User: The target is bacterial serine acetyltransferase.

Target sequence: MKKSIKSSFIYSFFKLSNYFATNNNKILRIFGIPIRILYKLIIEFIMSVEIPDKLKVGKNFNIYHGIGIVINANCIIGDNVSIRQNTTLGSKYDGGPCPKIGNNVDIGCNTVIIGDISIGDNVIIGAGSVVTKSFPDNCIIAGNPTRIIKELN

Starting binder: DEYSSSAEYIAQIFDALAKLIENPKNPVKVLVQVLKLYRALAEGMDPEALRKILEEIERILEEQ

In silico complex, binder last:
Amino acid sequence: MKKSIKSSFIYSFFKLSNYFATNNNKILRIFGIPIRILYKLIIEFIMSVEIPDKLKVGKNFNIYHGIGIVINANCIIGDNVSIRQNTTLGSKYDGGPCPKIGNNVDIGCNTVIIGDISIGDNVIIGAGSVVTKSFPDNCIIAGNPTRIIKELN
Amino acid sequence: DEYSSSAEYIAQIFDALAKLIENPKNPVKVLVQVLKLYRALAEGMDPEALRKILEEIERILEEQ
């Protein structure tokens, strides 16, 4: 299914701002400051999509709807991850460790993933889940508390 | 089409720039286009200036 125009704009603005924010070249980081300011104002303040542009994320990060997403900058996200509205990725407490999300992970809306945990590759997370422990590769998980619903082959 | 507001052109420019940064051979071209965008924003977001930036980025993408 194709992304909406809004979702494509959020993704593209994120990628551009992230390119400058995470660049190892100091000149590029300084050159990009106006883009990063616009990203914070438009995406984070106005559109209420709190995806920090310093976030470490892989290729093909799919953002659906966007509103109410809150991600801590210390999260690490792999390739081909989908995320939906009203979803939180963060720590349990200020300054605490944040989740690491693997590759090919589909995160349902209204989901909370918090703590020093890892989500493996090829995982589907059901909408409304509260994920506070680690889960292996190749499963469908859901619930509060979250459990494995089905193992994938 | 030609009546697209400055906001619509800006959104399209970001989309085109996102594609441009995915090519490892384009850092100088990215900087030039971003600089043109900064100037256009500072000069009041004239739709014609934004349209020219978008067309130039699209031409660069077609050449790759």

All structures and binding effects here are computed predictions, not experimental measurements.

What does P27M/V34T do to the binder? P27 grazes target Y19, and V34 rests on target F20 and F31.

Advisor: Predicted affinity falls, and no reliable pose emerges. Threonine may be too polar for those aromatic rings, though this variant cannot separate the two edits.

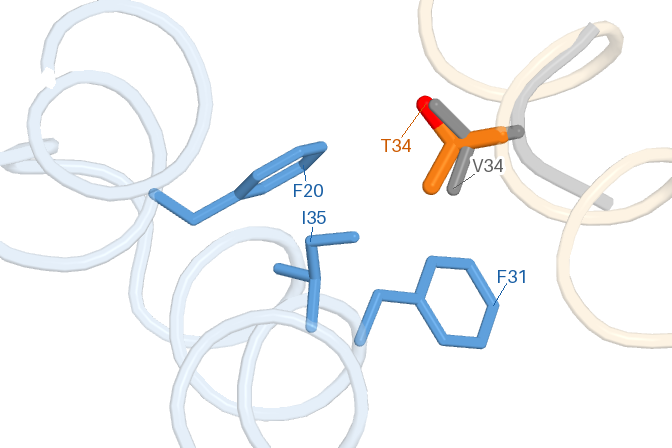
V34T beside target F20, F31 and I35, with the old side chain gray, the new one orange and target residues blue. Each close-up shows one of several predicted models, with close polar atoms joined by dashes; the text goes by what most predictions agree on, which may be fewer bonds.

User: What about L31F/L37A in helix 2? Binder L31 touches target F20, L28 and F31, while L37 has no steady contact.

Advisor: The predicted effect is strongly negative, and the binder's placement is uncertain. Phenylalanine may crowd the patch, or alanine may weaken the binder's own packing.

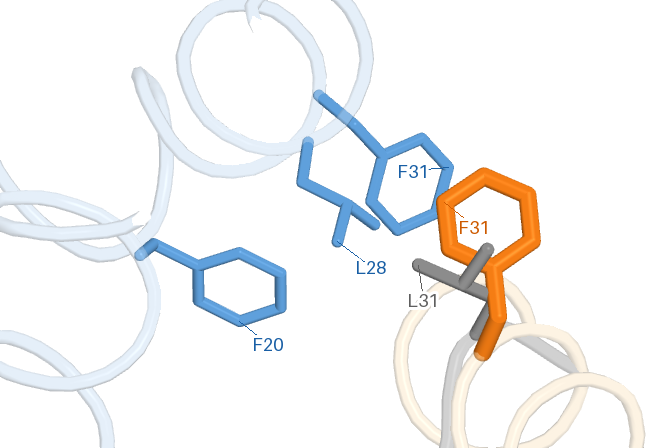
L31F overlaid on the reference pose, near target F20, L28 and F31.

User: And V34T alone, changing the valine against target F20 and F31?

Advisor: Predicted binding is reduced, with no dependable pose, so this edit is harmful even without P27M. Threonine is close to valine in shape, which suggests that its hydroxyl suits this hydrophobic spot poorly.

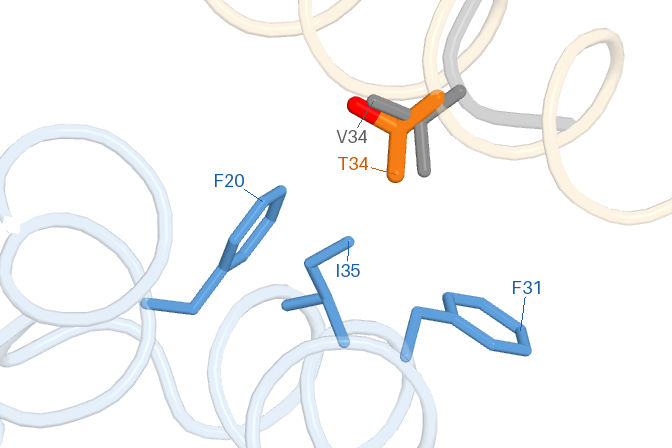
V34T with target F20, F31 and I35.

User: In helix 1, binder F14 lies against target F9, F13 and L16. How does F14Y fare?

Advisor: It is predicted to be very damaging, and the new contacts cannot be assigned. The added hydroxyl may be buried among nonpolar side chains without a hydrogen-bond partner.

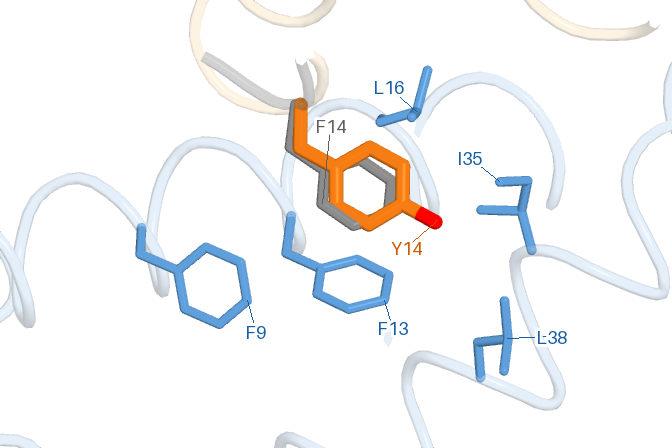
F14Y overlaid on the reference pose, among target F9, F13, L16, I35 and L38.

User: F14V/L37D changes that same phenylalanine, plus a leucine with no stable target contact. What follows?

Advisor: Predicted affinity is far lower, without a trustworthy pose. Valine probably cannot fill the ring's space, and aspartate could destabilize helix 2; either may be responsible.

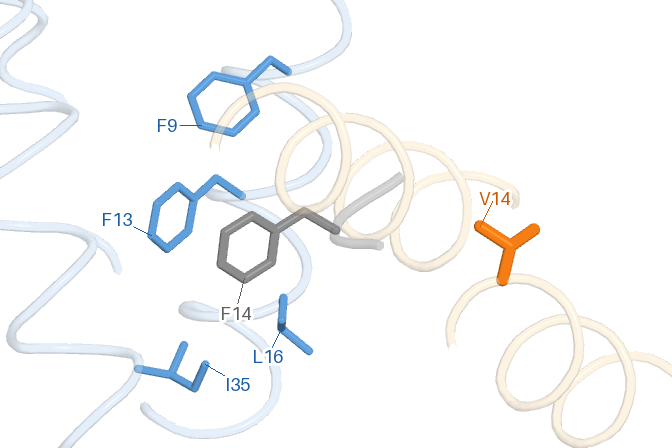
F14V overlaid on the reference pose, facing target F9, F13, L16 and I35.

User: How about A18H/L31T? Binder A18 sits against target S12, and L31 against target F20, L28 and F31.

Advisor: The predicted effect is negative, and the pose is unresolved. Histidine may be too large for alanine's place, or threonine too polar for leucine's.

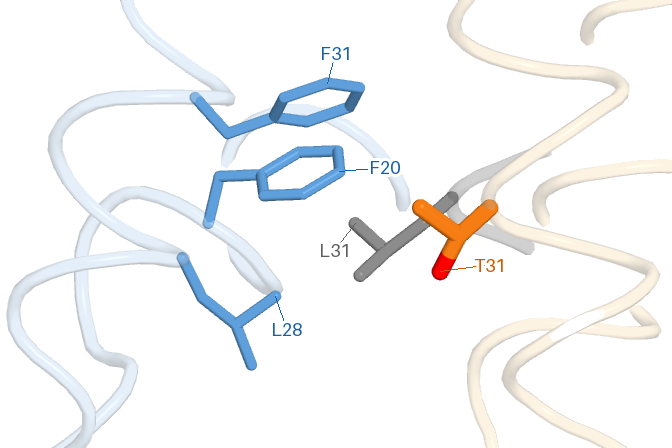
L31T overlaid on the reference pose, beside target F20, L28 and F31.

User: Binder Y38, in helix 2, touches target F31, P34 and I35 and hydrogen-bonds to the F31 backbone. What does Y38D do?

Advisor: Predicted affinity falls sharply, leaving no credible pose. A short, charged side chain would probably cover little of this nonpolar surface and be costly to strip of water.

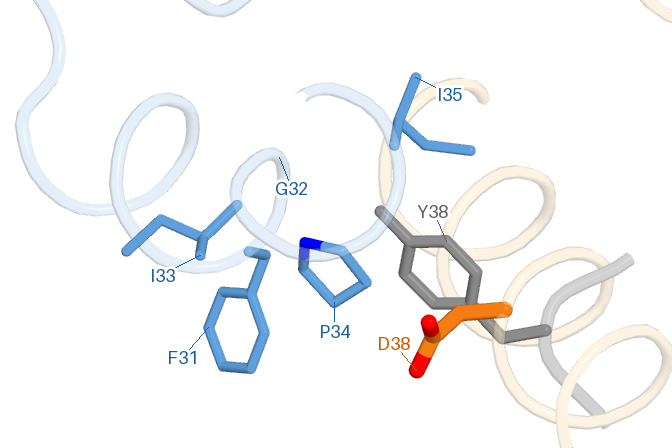
Y38D with target F31, G32, I33, P34 and I35.

User: And Y38L, at the same contacts?

Advisor: Predicted binding is reduced, though less severely, and placement is again uncertain. Leucine stays hydrophobic but gives up the ring and hydrogen bond, which this reference may depend on.

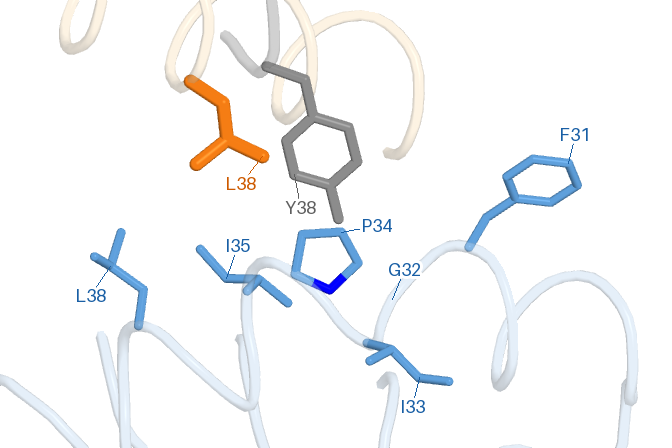
Y38L near target F31, P34, I35 and L38.

User: What if Y38F removes only that tyrosine's hydroxyl?

Advisor: Predicted affinity is lower, with no reliable contacts to inspect. Since the ring remains, the hydrogen bond to the target backbone seems to matter in this reference.

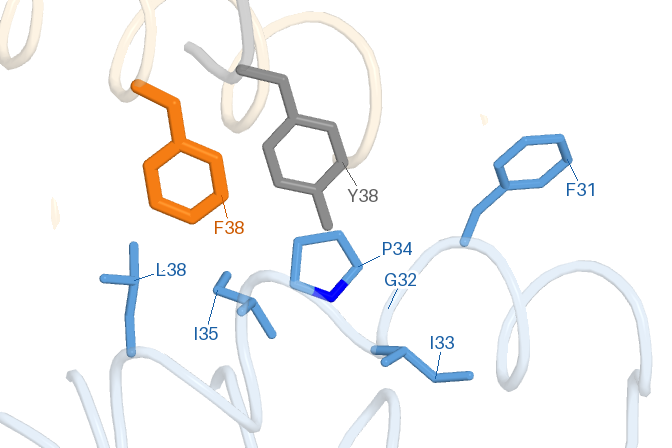
Y38F near target F31, P34, I35 and L38.

User: Binder I21, in helix 1, contacts target K15, L16 and Y19. What happens with I21V?

Advisor: Predicted affinity rises substantially, and this variant becomes the reference. V21 keeps only the contact with target Y19, which binder V30 now touches too. Removing one carbon may let both helices settle around that ring.

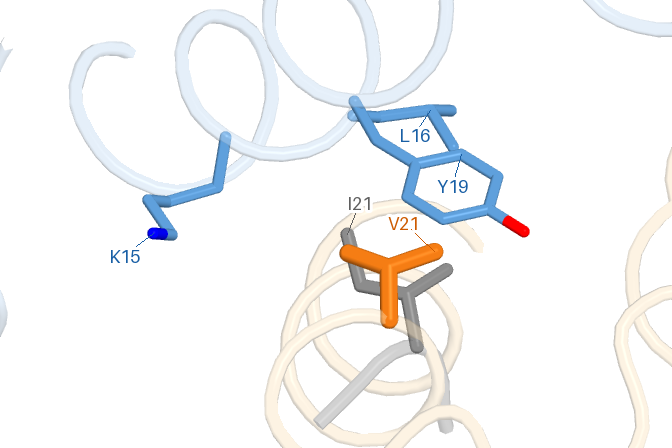
I21V with target K15, L16 and Y19.

User: With V21 now against target Y19, what does V21L do?

Advisor: Predicted binding is greatly reduced, and no clear pose remains. Both leucine and isoleucine do much worse than valine, suggesting that space here is tight.

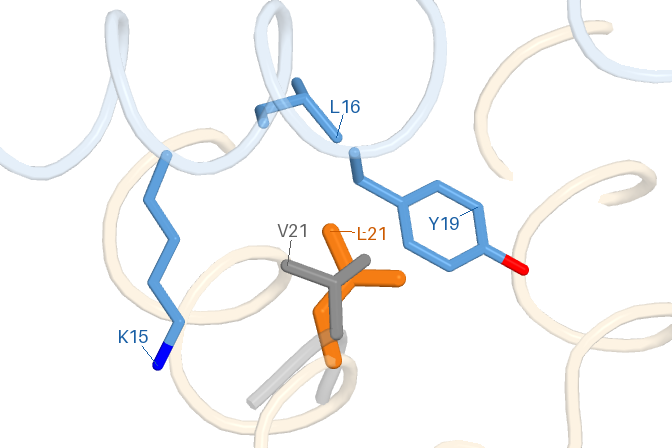
V21L with target K15, L16 and Y19.

User: Binder L41, in helix 2, makes no consistent target contact. What about L41Y?

Advisor: The edit is predicted to be damaging. Tyrosine makes no steady contact either, so the contacts do not explain the loss.

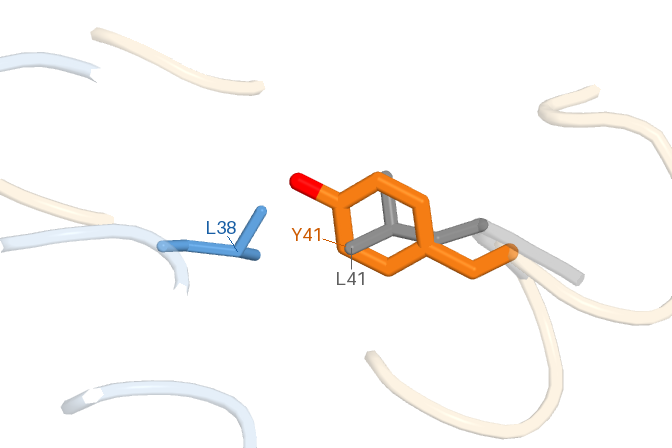
L41Y near target L38.

User: Binder F14 now rests on target F9 and F13. How does F14N fare?

Advisor: Predicted affinity is much lower, and the binder cannot be placed with confidence. Small, polar asparagine is probably a poor substitute for a ring among aromatic neighbors.

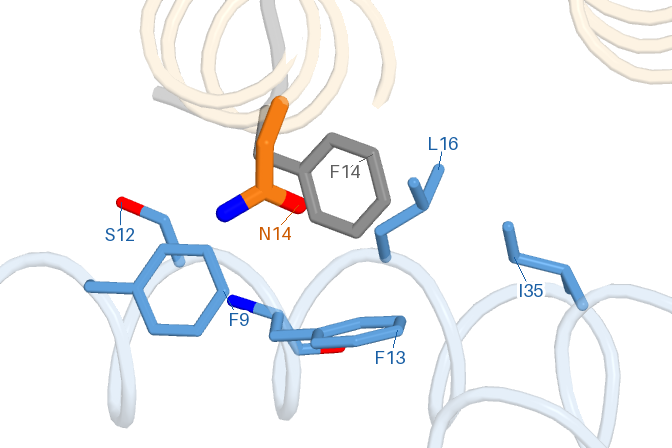
F14N among target F9, S12, F13, L16 and I35.

User: What about V30E/Y38K? Binder V30 touches target Y19. Y38 lies on target P34 and I35 and hydrogen-bonds to the backbone of target F31 and I35.

Advisor: The predicted effect is strongly negative, with no settled pose. Both edits put charge at largely nonpolar contacts, a plausible cause, although their shares are unknown.

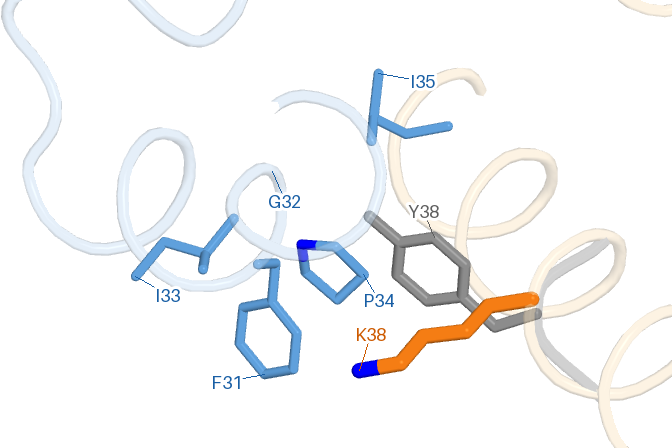
Y38K overlaid on the reference pose, near target F31, P34 and I35.

User: And L31V/L35Y in helix 2? Binder L31 contacts target L28 and F31, and L35 also meets target F31.

Advisor: Predicted binding is improved, so both edits join I21V in the reference. V31 stays against target F31, Y35 just brushes it, and binder V34 gains a contact with target I35. The pair may let the helix seat better, but neither edit can be credited alone.

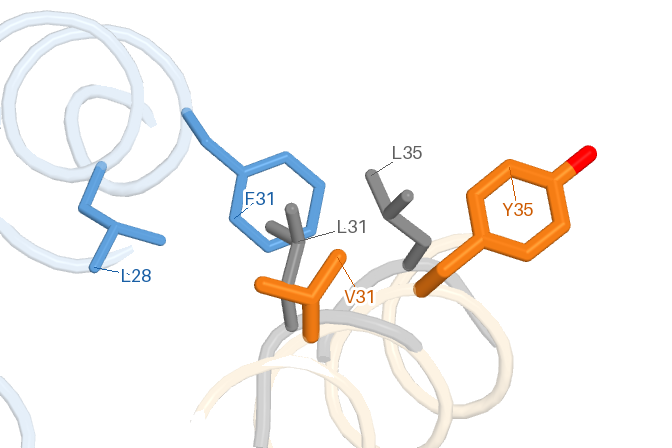
L31V/L35Y with target L28 and F31.

User: Binder P24 sits in a loop, without a stable target contact. What does P24S do?

Advisor: It is predicted to be tolerated, with about the same binding, and the reference keeps proline. Serine also makes no lasting contact, and the loop may not need proline's rigidity.

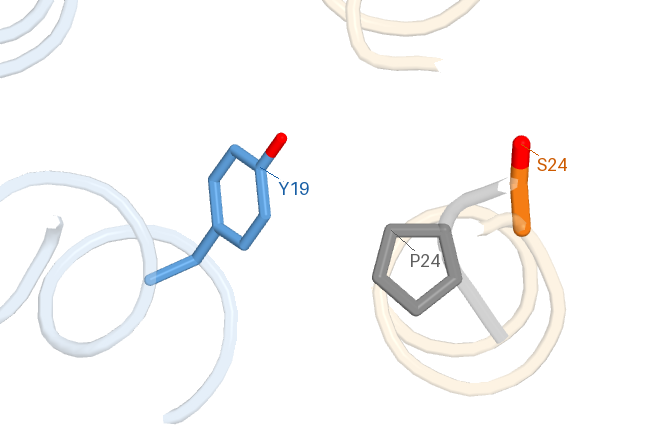
P24S near target Y19.

User: How about F14E/V34E? Binder F14 touches target F9, F13 and L16, and V34 touches target F20, F31 and I35.

Advisor: Predicted affinity falls steeply, and the pose is undetermined. Burying carboxylates in two hydrophobic patches is probably costly, in line with the earlier polar edits at each position.

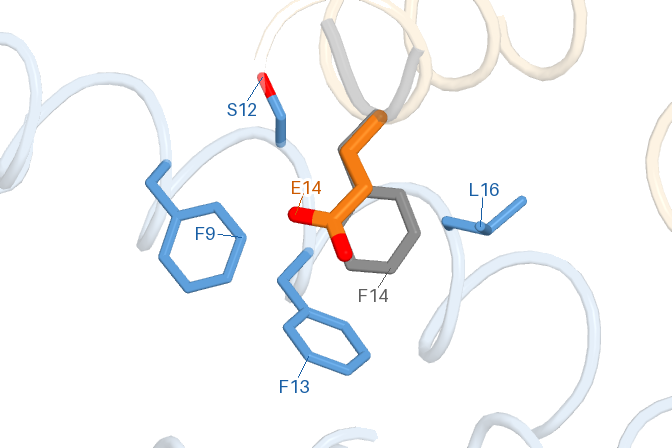
F14E overlaid on the reference pose, facing target F9, S12, F13 and L16.

User: What does Y38L do in the current reference? Binder Y38 contacts target F31, P34 and I35, with hydrogen bonds to the backbone of F31 and I35.

Advisor: Here it is predicted to be advantageous, and it enters the reference. The leucine only skims target P34, I35 and L38. Elsewhere, binder V21 gains a contact with target L16, P27 with target L28, and V31 with target F20, while V34 loses target F31.

The same edit lowers predicted affinity in the starting binder, so context matters. Binder Y35 hydrogen-bonds to the target F31 backbone in this variant and may take over the old tyrosine's role.

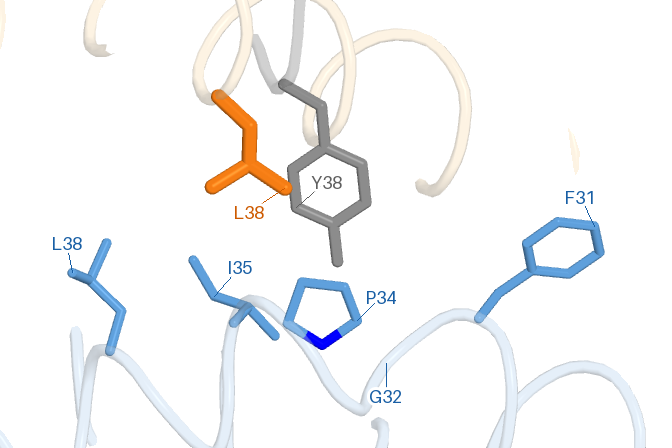
Y38L with target F31, G32, P34, I35 and L38.

User: And S4Y/A11V in helix 1? Binder S4 has no regular target contact, and A11 lightly touches target I5.

Advisor: Predicted binding is essentially unchanged, so the reference stays. Y4 finds no steady partner, while V11 nestles against target I5 and F9. Extra contact here appears to add little.

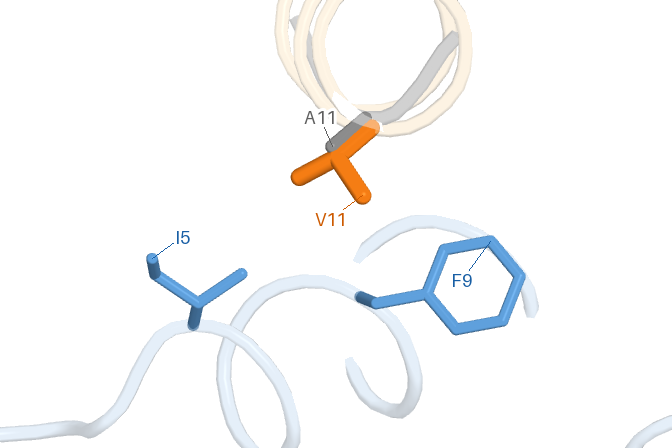
A11V with target I5 and F9.

User: Which design is best overall?

Advisor: The one carrying I21V/L31V/L35Y/Y38L, which has a confidently modelled interface and far higher predicted affinity than the start.

Its sequence: DEYSSSAEYIAQIFDALAKLVENPKNPVKVVVQVYKLLRALAEGMDPEALRKILEEIERILEEQ

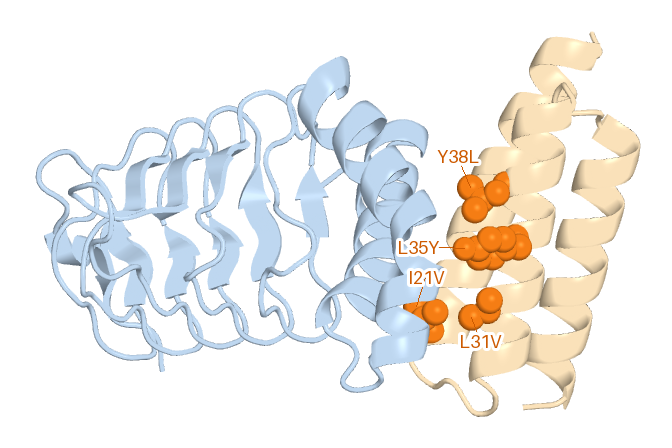
The whole final complex, with the target pale blue, the binder pale orange and side chains that differ from the start as orange spheres.

User: What does this target want from a binder?

Advisor: The predictions favor a mostly hydrophobic face across two helices. On helix 1, they favor phenylalanine at 14, against target F9, F13 and L16, and compact valine at 21, against target L16 and Y19. Binder L17 and A18 cover target L16 and S12, while D15 and E22 hydrogen-bond to target S12 and Y11, respectively.

On helix 2, valines at 30, 31 and 34 together cover target L16, Y19, F20, F31 and I35. Binder Y35 supplies both packing and a backbone hydrogen bond at target F31. Position 38 prefers tyrosine in the starting binder, but leucine once V21, V31 and Y35 are present.

The predictions argue against replacing F14, even with tyrosine, enlarging position 21, making 34 polar or putting charge at 38. Phenylalanine or threonine at 31 and charge at 30 also look unfavorable, though that evidence comes only from paired edits.